# Side-chain replacements in a minibinder for an Hfq-related protein

The surface covered by the binder lay on an Hfq-related domain-containing protein from Synechococcales. It comprised a loop near the N-terminus, one face of the helix that follows, and a short stretch of strand. The binder was a helical miniprotein of 78 residues.

Target sequence: MEPSSFDPSLPSIRLLQTWIREKKILSLELSEGRRLIGVLIWQDQHCLALQPSDSDDPVLISRSAMLLVRPLPRGL

Starting binder sequence: SKRRKLIKKLILKYFRIIGENPDDKEIIDSIFDELIELRDLLEGEDKEIVNDALVILASGNPYGMSLEEQYKKFIAPR

Structure prediction before any mutation:
């Protein structure tokens, strides 16, 4: 069993949980300028599950592969 | 034990409140805060039960199950 890397009291985990609950549309930046947009549907110890609007299948993103995650930018 | 039974009853109550008020940020954040506080006062299996409830709430719905269904599967048998 992995040590407690998924601590539900961490501010980042609570913020992500809030965004899951609110069905917030997020922009995730990965390496080399790659960006994904979708609704965060769940998270676990290692991954976020992002649901893009143009696919029936979620995309799993490793927490270690993310550079930045934010709500969809307003008019920027 | 008697304390464990009360802890599980409280978790079920909170899961039901969240299920009935899924858009009420204030209530849900309050429930998170209370469960975190409770967890930090407990030890052993009781602490782990409350932490598992918190993990369920924080993960979203990876299993496609309501909170009450997750309670019945993951918490009630503890």

The target's loop presented F6, D7, P8 and S9, its helix a largely polar face including R14, Q17, R21 and E22, and its strand W42 and Q43. The binder's second helix ran along the target's helix and loop, while its third helix reached from that loop to the strand.

Each step applied one or more replacements to the running best, the most favorable design up to that point. All structures and binding effects described here were computed, and would need to be confirmed by experiment.

Step 1. The replacement F32M was examined in the binder's second helix, where the phenylalanine had rested against the target's R14 and Q17. Predicted binding was enhanced. The methionine kept both contacts, and the backbone of binder L57 gained a hydrogen bond to target Q17. A flexible, unbranched side chain may have left Q17 more room to settle than the rigid ring did. F32M was carried forward.

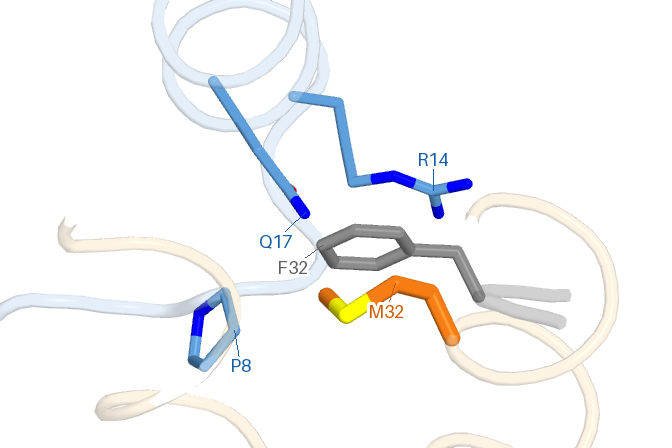
F32M is shown with target P8, R14 and Q17, with the old side chain in gray, the new one in orange and target residues in blue. Here and below, any dashes link polar atoms that lie close in one sampled model; the text follows the consensus of the predictions, so the two can differ.

Step 2. D23E/I28E/A58T altered three binder positions. D23, in a loop, had grazed target R21, and I28, in the second helix, had leaned on the same arginine. A58, in the third helix, had touched target F6 and made a backbone hydrogen bond to Q43. The computed verdict for binding was impairment, and the set was dropped. E23 had no lasting contact, E28 formed a hydrogen bond to target Q17 and a salt bridge with R21, and T58 added contacts with target P8, I13 and Q17. However, binder M32 and L57 both lost hold of Q17. The new side chains may have displaced a better arrangement, though none could be blamed individually.

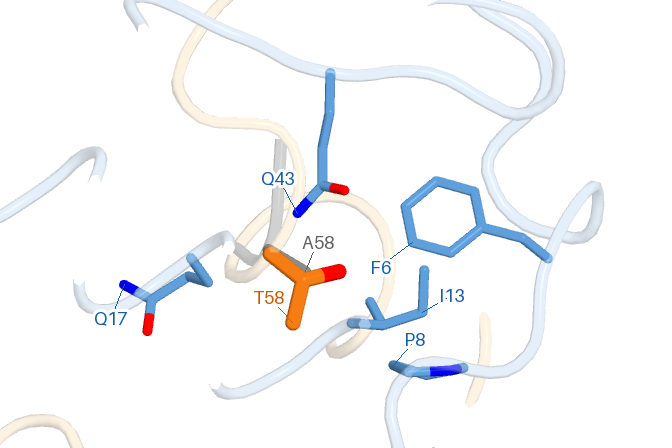
A58T is shown with target F6, P8, I13, Q17 and Q43.

Step 3. K25Q replaced a lysine in the second helix that had lain against target R21, placing like charges close together. What it produced was weaker predicted binding, so the lysine stayed. The glutamine hydrogen-bonded to target Q17 and T18 and rested on T18, while binder M32 and L57 again lost their Q17 contacts. Competition for Q17 plausibly cost more than relieving the repulsion gained.

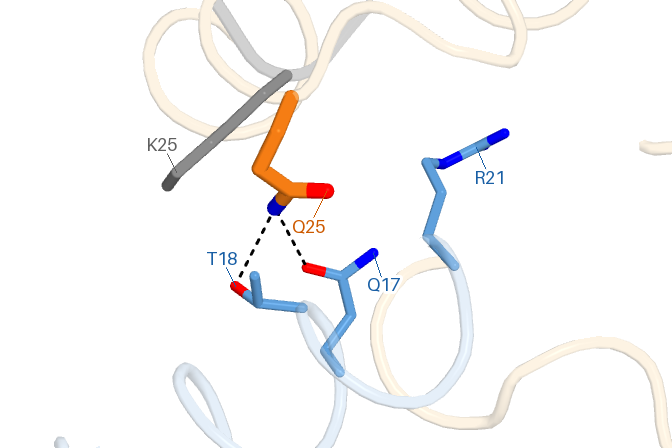
K25Q is shown with target Q17, T18 and R21.

Step 4. R39M replaced the second-helix arginine that had formed a salt bridge with target D7. When it was introduced into the running best, modelled binding was greatly weakened. Methionine, long but uncharged, found no stable partner on the target. No other contact changed, which suggested that the charge pair itself was valuable. R39 was retained.

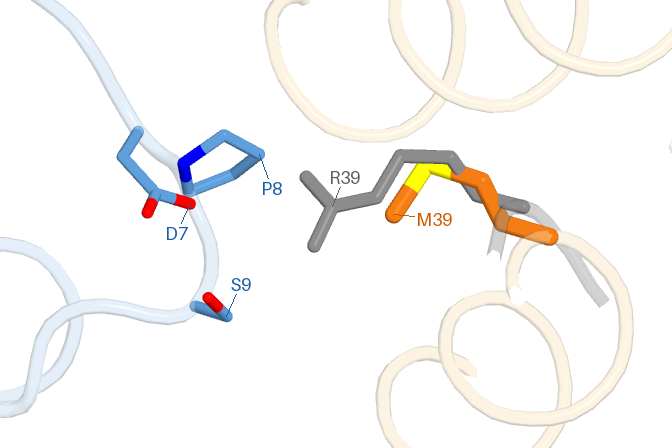
R39M is shown with target D7, P8 and S9.

Step 5. L57P changed a third-helix leucine whose backbone had hydrogen-bonded to target Q17. Per the model, it lowered affinity sharply, and it was discarded. The binder could no longer be placed reliably on the target. Proline lacks an amide hydrogen and restricts the backbone, so it may have distorted the helix just before the binder's contact residues A58 and S59.

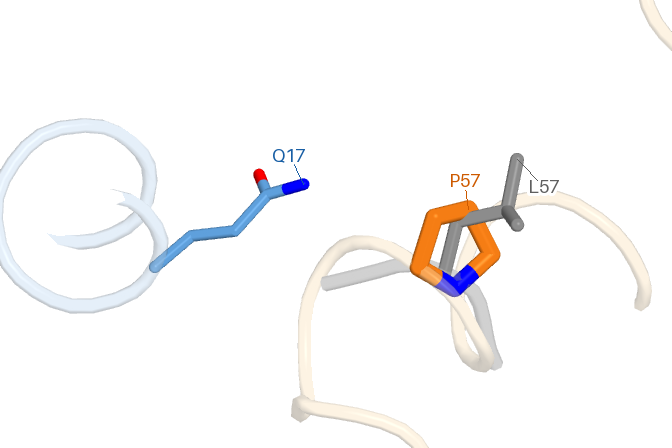
L57P is shown with target Q17.

Step 6. L57F put an aromatic ring at the same position, where leucine had engaged target Q17 through its backbone. From what the model said, binding was greatly diminished, and the leucine stayed. The phenylalanine only brushed target Q17 and R21. Binder D29 lost its salt bridge with target R14, and M32 came away from both R14 and Q17. The bulkier ring probably shifted how the two helices sat on the target.

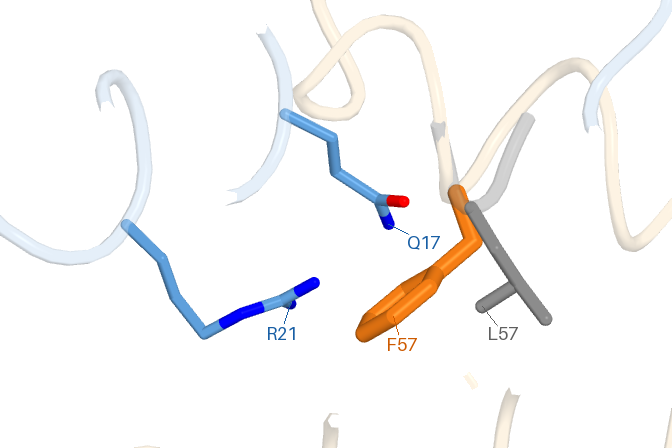
L57F is shown with target Q17 and R21.

Step 7. R39Y/A58Q/P62W was examined next. Binder R39 had paired with target D7, A58 had met F6 and Q43, and P62, in the loop after the third helix, had rested on target W42. Predicted binding was severely diminished, and the set was rejected. No dependable bound arrangement emerged from which to read contacts. Losing the arginine had already been costly in step 4, but the larger side chains at 58 and 62 could also have contributed.

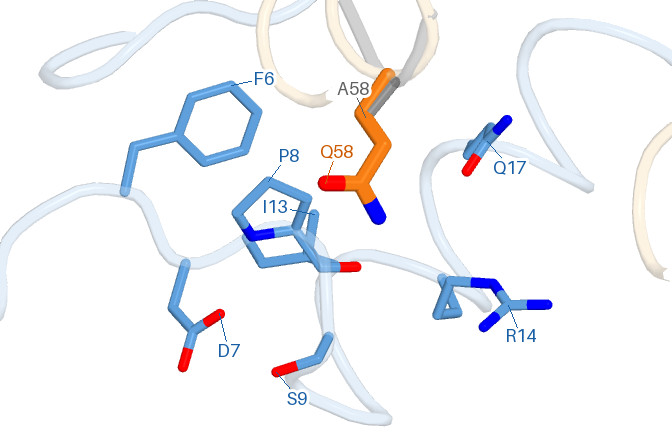
A58Q is shown with target F6, D7, P8, S9, I13, R14 and Q17, with the variant laid onto the earlier design's pose.

Step 8. R3K exchanged one positive residue for another in the binder's first helix, where the arginine had made no persistent contact with the target. The computed verdict was essentially no change. The lysine made no such contact either, as seemed reasonable for a position away from the interface. The running best kept R3.

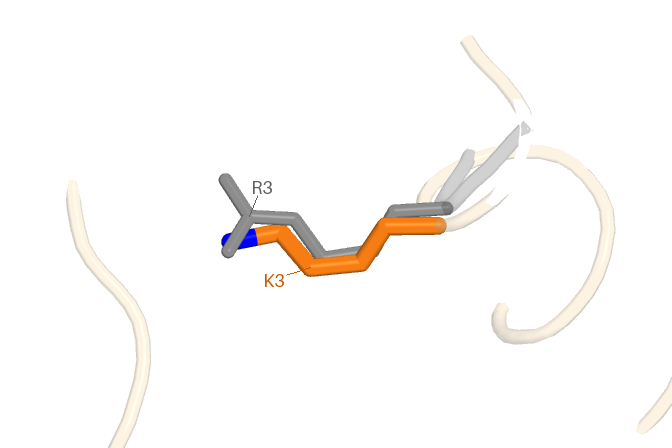
R3K is shown, with no target residue near enough to be drawn.

Step 9. I36Y/V55N/P62L replaced three nonpolar binder residues. I36, in the second helix, had touched target S9, V55, in the third, had covered F6 and P8, and P62 had lain against W42. What the set produced was far weaker predicted binding, and it was not kept. The binder's position became too uncertain to assign contacts. A polar asparagine would be expected to suit the greasy F6 and P8 surface poorly, but its effect could not be separated from the other two.

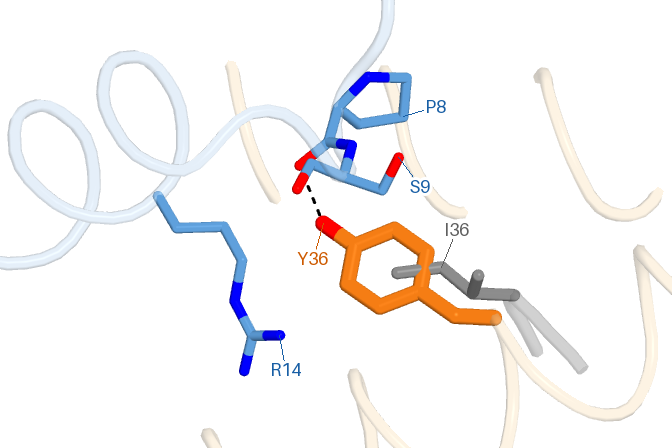
I36Y is shown with target P8, S9 and R14.

Step 10. D23P changed the binder loop residue that had lightly touched target R21. When it was introduced, modelled binding was left essentially unchanged. The proline had no regular target partner, although binder K25 gained a contact with target T18. This peripheral loop apparently accommodated a proline, unlike the helical site in step 5. D23P was not carried forward.

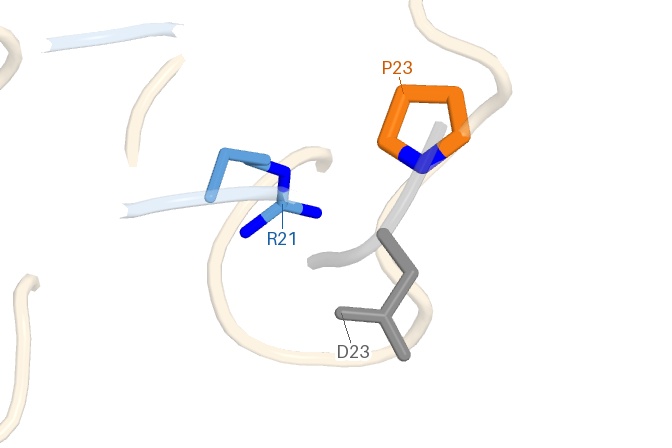
D23P is shown with target R21, with the old binder laid onto the new pose.

Step 11. L54I swapped a third-helix leucine, which had pressed against target P8, for its isomer. Per the model, affinity fell steeply, so L54 remained. The isoleucine still met P8, and binder A58 now reached it too, but M32 lost its contact with target Q17. These modest changes did not explain so large an effect. Isoleucine branches closer to the backbone, which may have disturbed the helix or its packing.

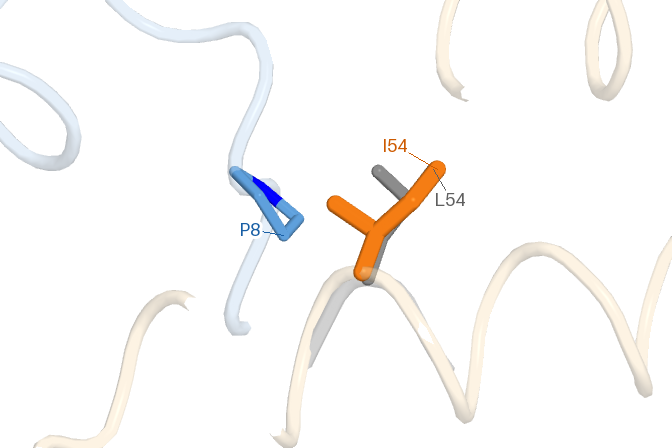
L54I is shown with target P8.

Step 12. L57Q placed a polar side chain where leucine had made its backbone hydrogen bond to target Q17. From what the model said, binding was much diminished, and the replacement was dropped. That bond survived and binder A58 gained target P8, but M32 lost target R14 and Q17, and R39 lost its salt bridge with D7. Taken with the proline and phenylalanine results, this suggested that leucine's shape and hydrophobicity helped to position the wider interface.

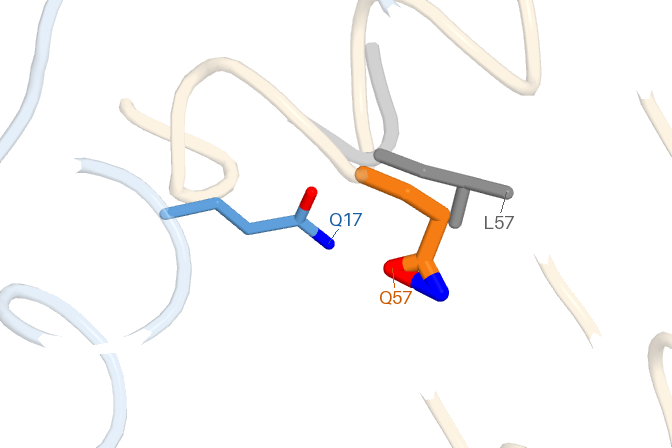
L57Q is shown with target Q17.

Step 13. V55L was examined in the third helix, where the valine had sat against target F6 and P8. Predicted binding was enhanced. The leucine held both contacts, and binder M32 and A58 now also touched P8. Its longer reach and greater preference for helices probably allowed a snugger nonpolar cluster around the target's proline. V55L joined F32M in the running best.

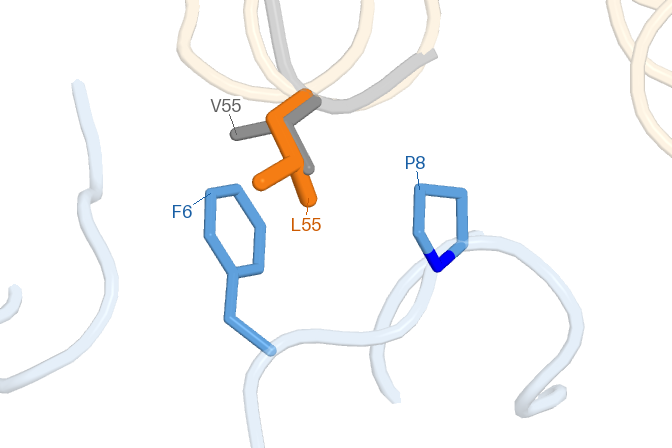
V55L is shown with target F6 and P8.

Step 14. K25N/Y63F/P77K changed binder K25, which had lain against target T18 and the like-charged R21, and two loop residues that had not engaged the target. The computed verdict was no appreciable change. The asparagine hydrogen-bonded to target R21 and E22, while F63 and K77 stayed out of the interface. Exposed hydrogen bonds compete with water, so the new ones may only have offset the lost packing. The set was not adopted.

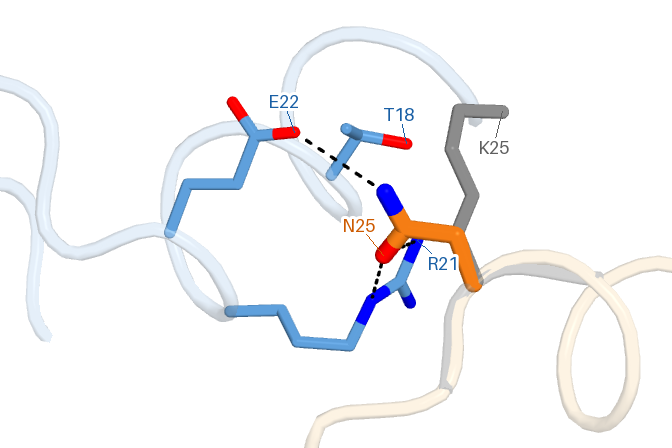
K25N is shown with target T18, R21 and E22.

Step 15. D29H/A58V/N61H spanned both contacting helices and the following loop. Binder D29 had formed a salt bridge with target R14, A58 had touched F6 and P8 and bonded to Q43 through its backbone, and N61 had skimmed W42. What the set produced was much weaker predicted binding, and it was discarded. No trustworthy placement of the binder was obtained. A lost negative charge beside R14 and crowding by the branched valine were both plausible causes, but neither was tested alone.

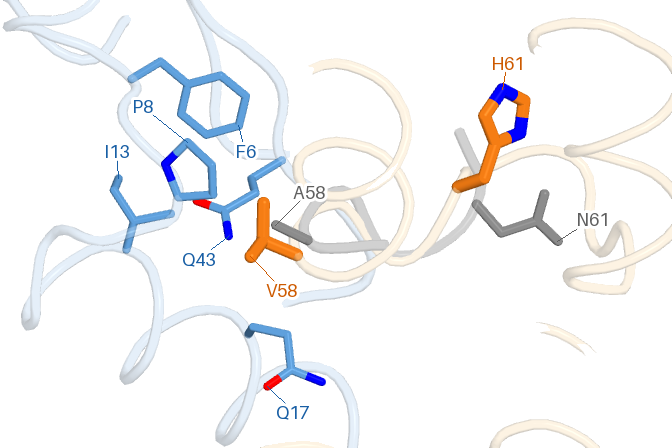
A58V and N61H are shown with target F6, P8, I13, Q17 and Q43.

Step 16. K25N alone replaced the lysine that had rested on target T18 and R21. When it was introduced into the running best, modelled binding stayed about the same, and it was not kept. The asparagine again bonded to target R21 and E22, and binder D29 gained a salt bridge with R21. Unlike the longer glutamine of step 3, it spared the contacts around target Q17, which may explain why it was tolerated.

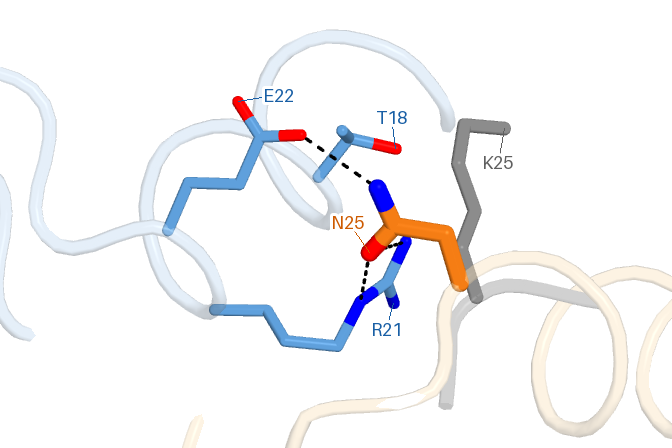
K25N is shown beside target T18, R21 and E22.

Step 17. K25N/L41K/N51H combined the replacement of that lysine, still lying against target T18 and R21, with changes at binder L41 in the second helix and N51 in the third, neither of which had contacted the target consistently. Per the model, the set boosted affinity, and all three replacements were kept. N25 bonded to target R21 and E22, K41 remained clear of the target, and H51 just reached target F6. Since K25N alone had been neutral, the gain presumably required L41K, N51H or both. The contacts did not establish how it arose.

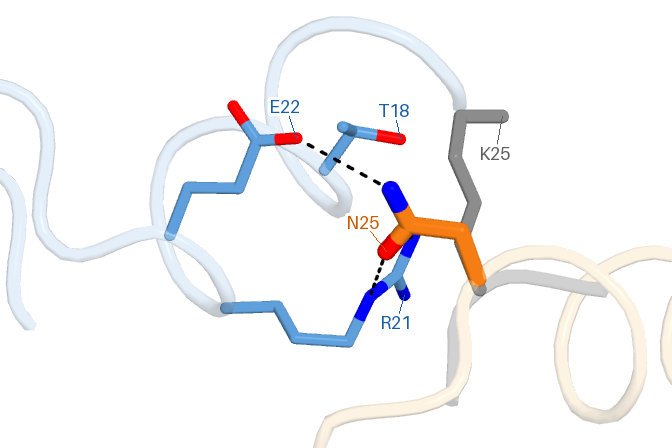
K25N is shown together with target T18, R21 and E22.

The best design overall carried K25N/F32M/L41K/N51H/V55L. It had a confidently modelled interface and was predicted to bind far better than the starting design.

Final binder sequence: SKRRKLIKKLILKYFRIIGENPDDNEIIDSIMDELIELRDKLEGEDKEIVHDALLILASGNPYGMSLEEQYKKFIAPR

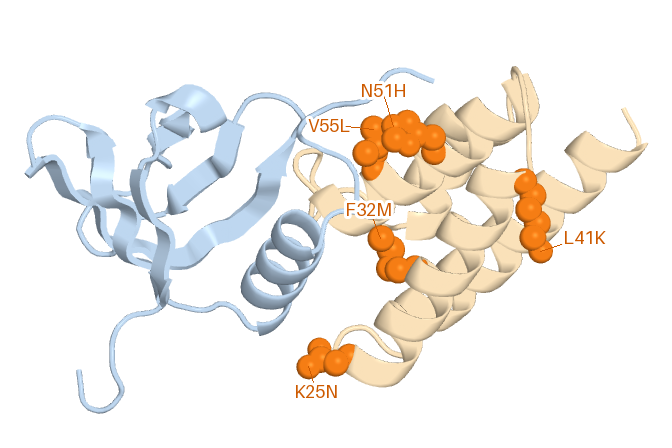
The whole final complex is shown with the target in pale blue, the binder in pale orange and the side chains that differ from the start as orange spheres.

The predictions favored a closely fitted nonpolar surface over the target's F6 and P8, supplied in the final binder by M32, I36, L55 and A58. Methionine was preferred to phenylalanine at 32, and leucine to valine at 55. They also favored complementary charges beside this patch, most clearly binder R39 opposite target D7. Binder D29 and D33 paired with target R14, I28 lay against R21, A58 and S59 hydrogen-bonded to Q43, and P62 covered W42, although the individual value of these contacts was not isolated. Binder position 25 accepted either lysine or asparagine.

The predictions argued against removing the positive charge at 39, putting isoleucine at 54, or exchanging L57 for a proline, an aromatic ring or a polar amide. Every set that enlarged A58 fared worse, so alanine remained the cautious choice there. Finally, they favored keeping target Q17 in contact with binder M32 and the backbone of L57, since designs that offered it a new polar side chain lost those contacts and were predicted to bind more weakly.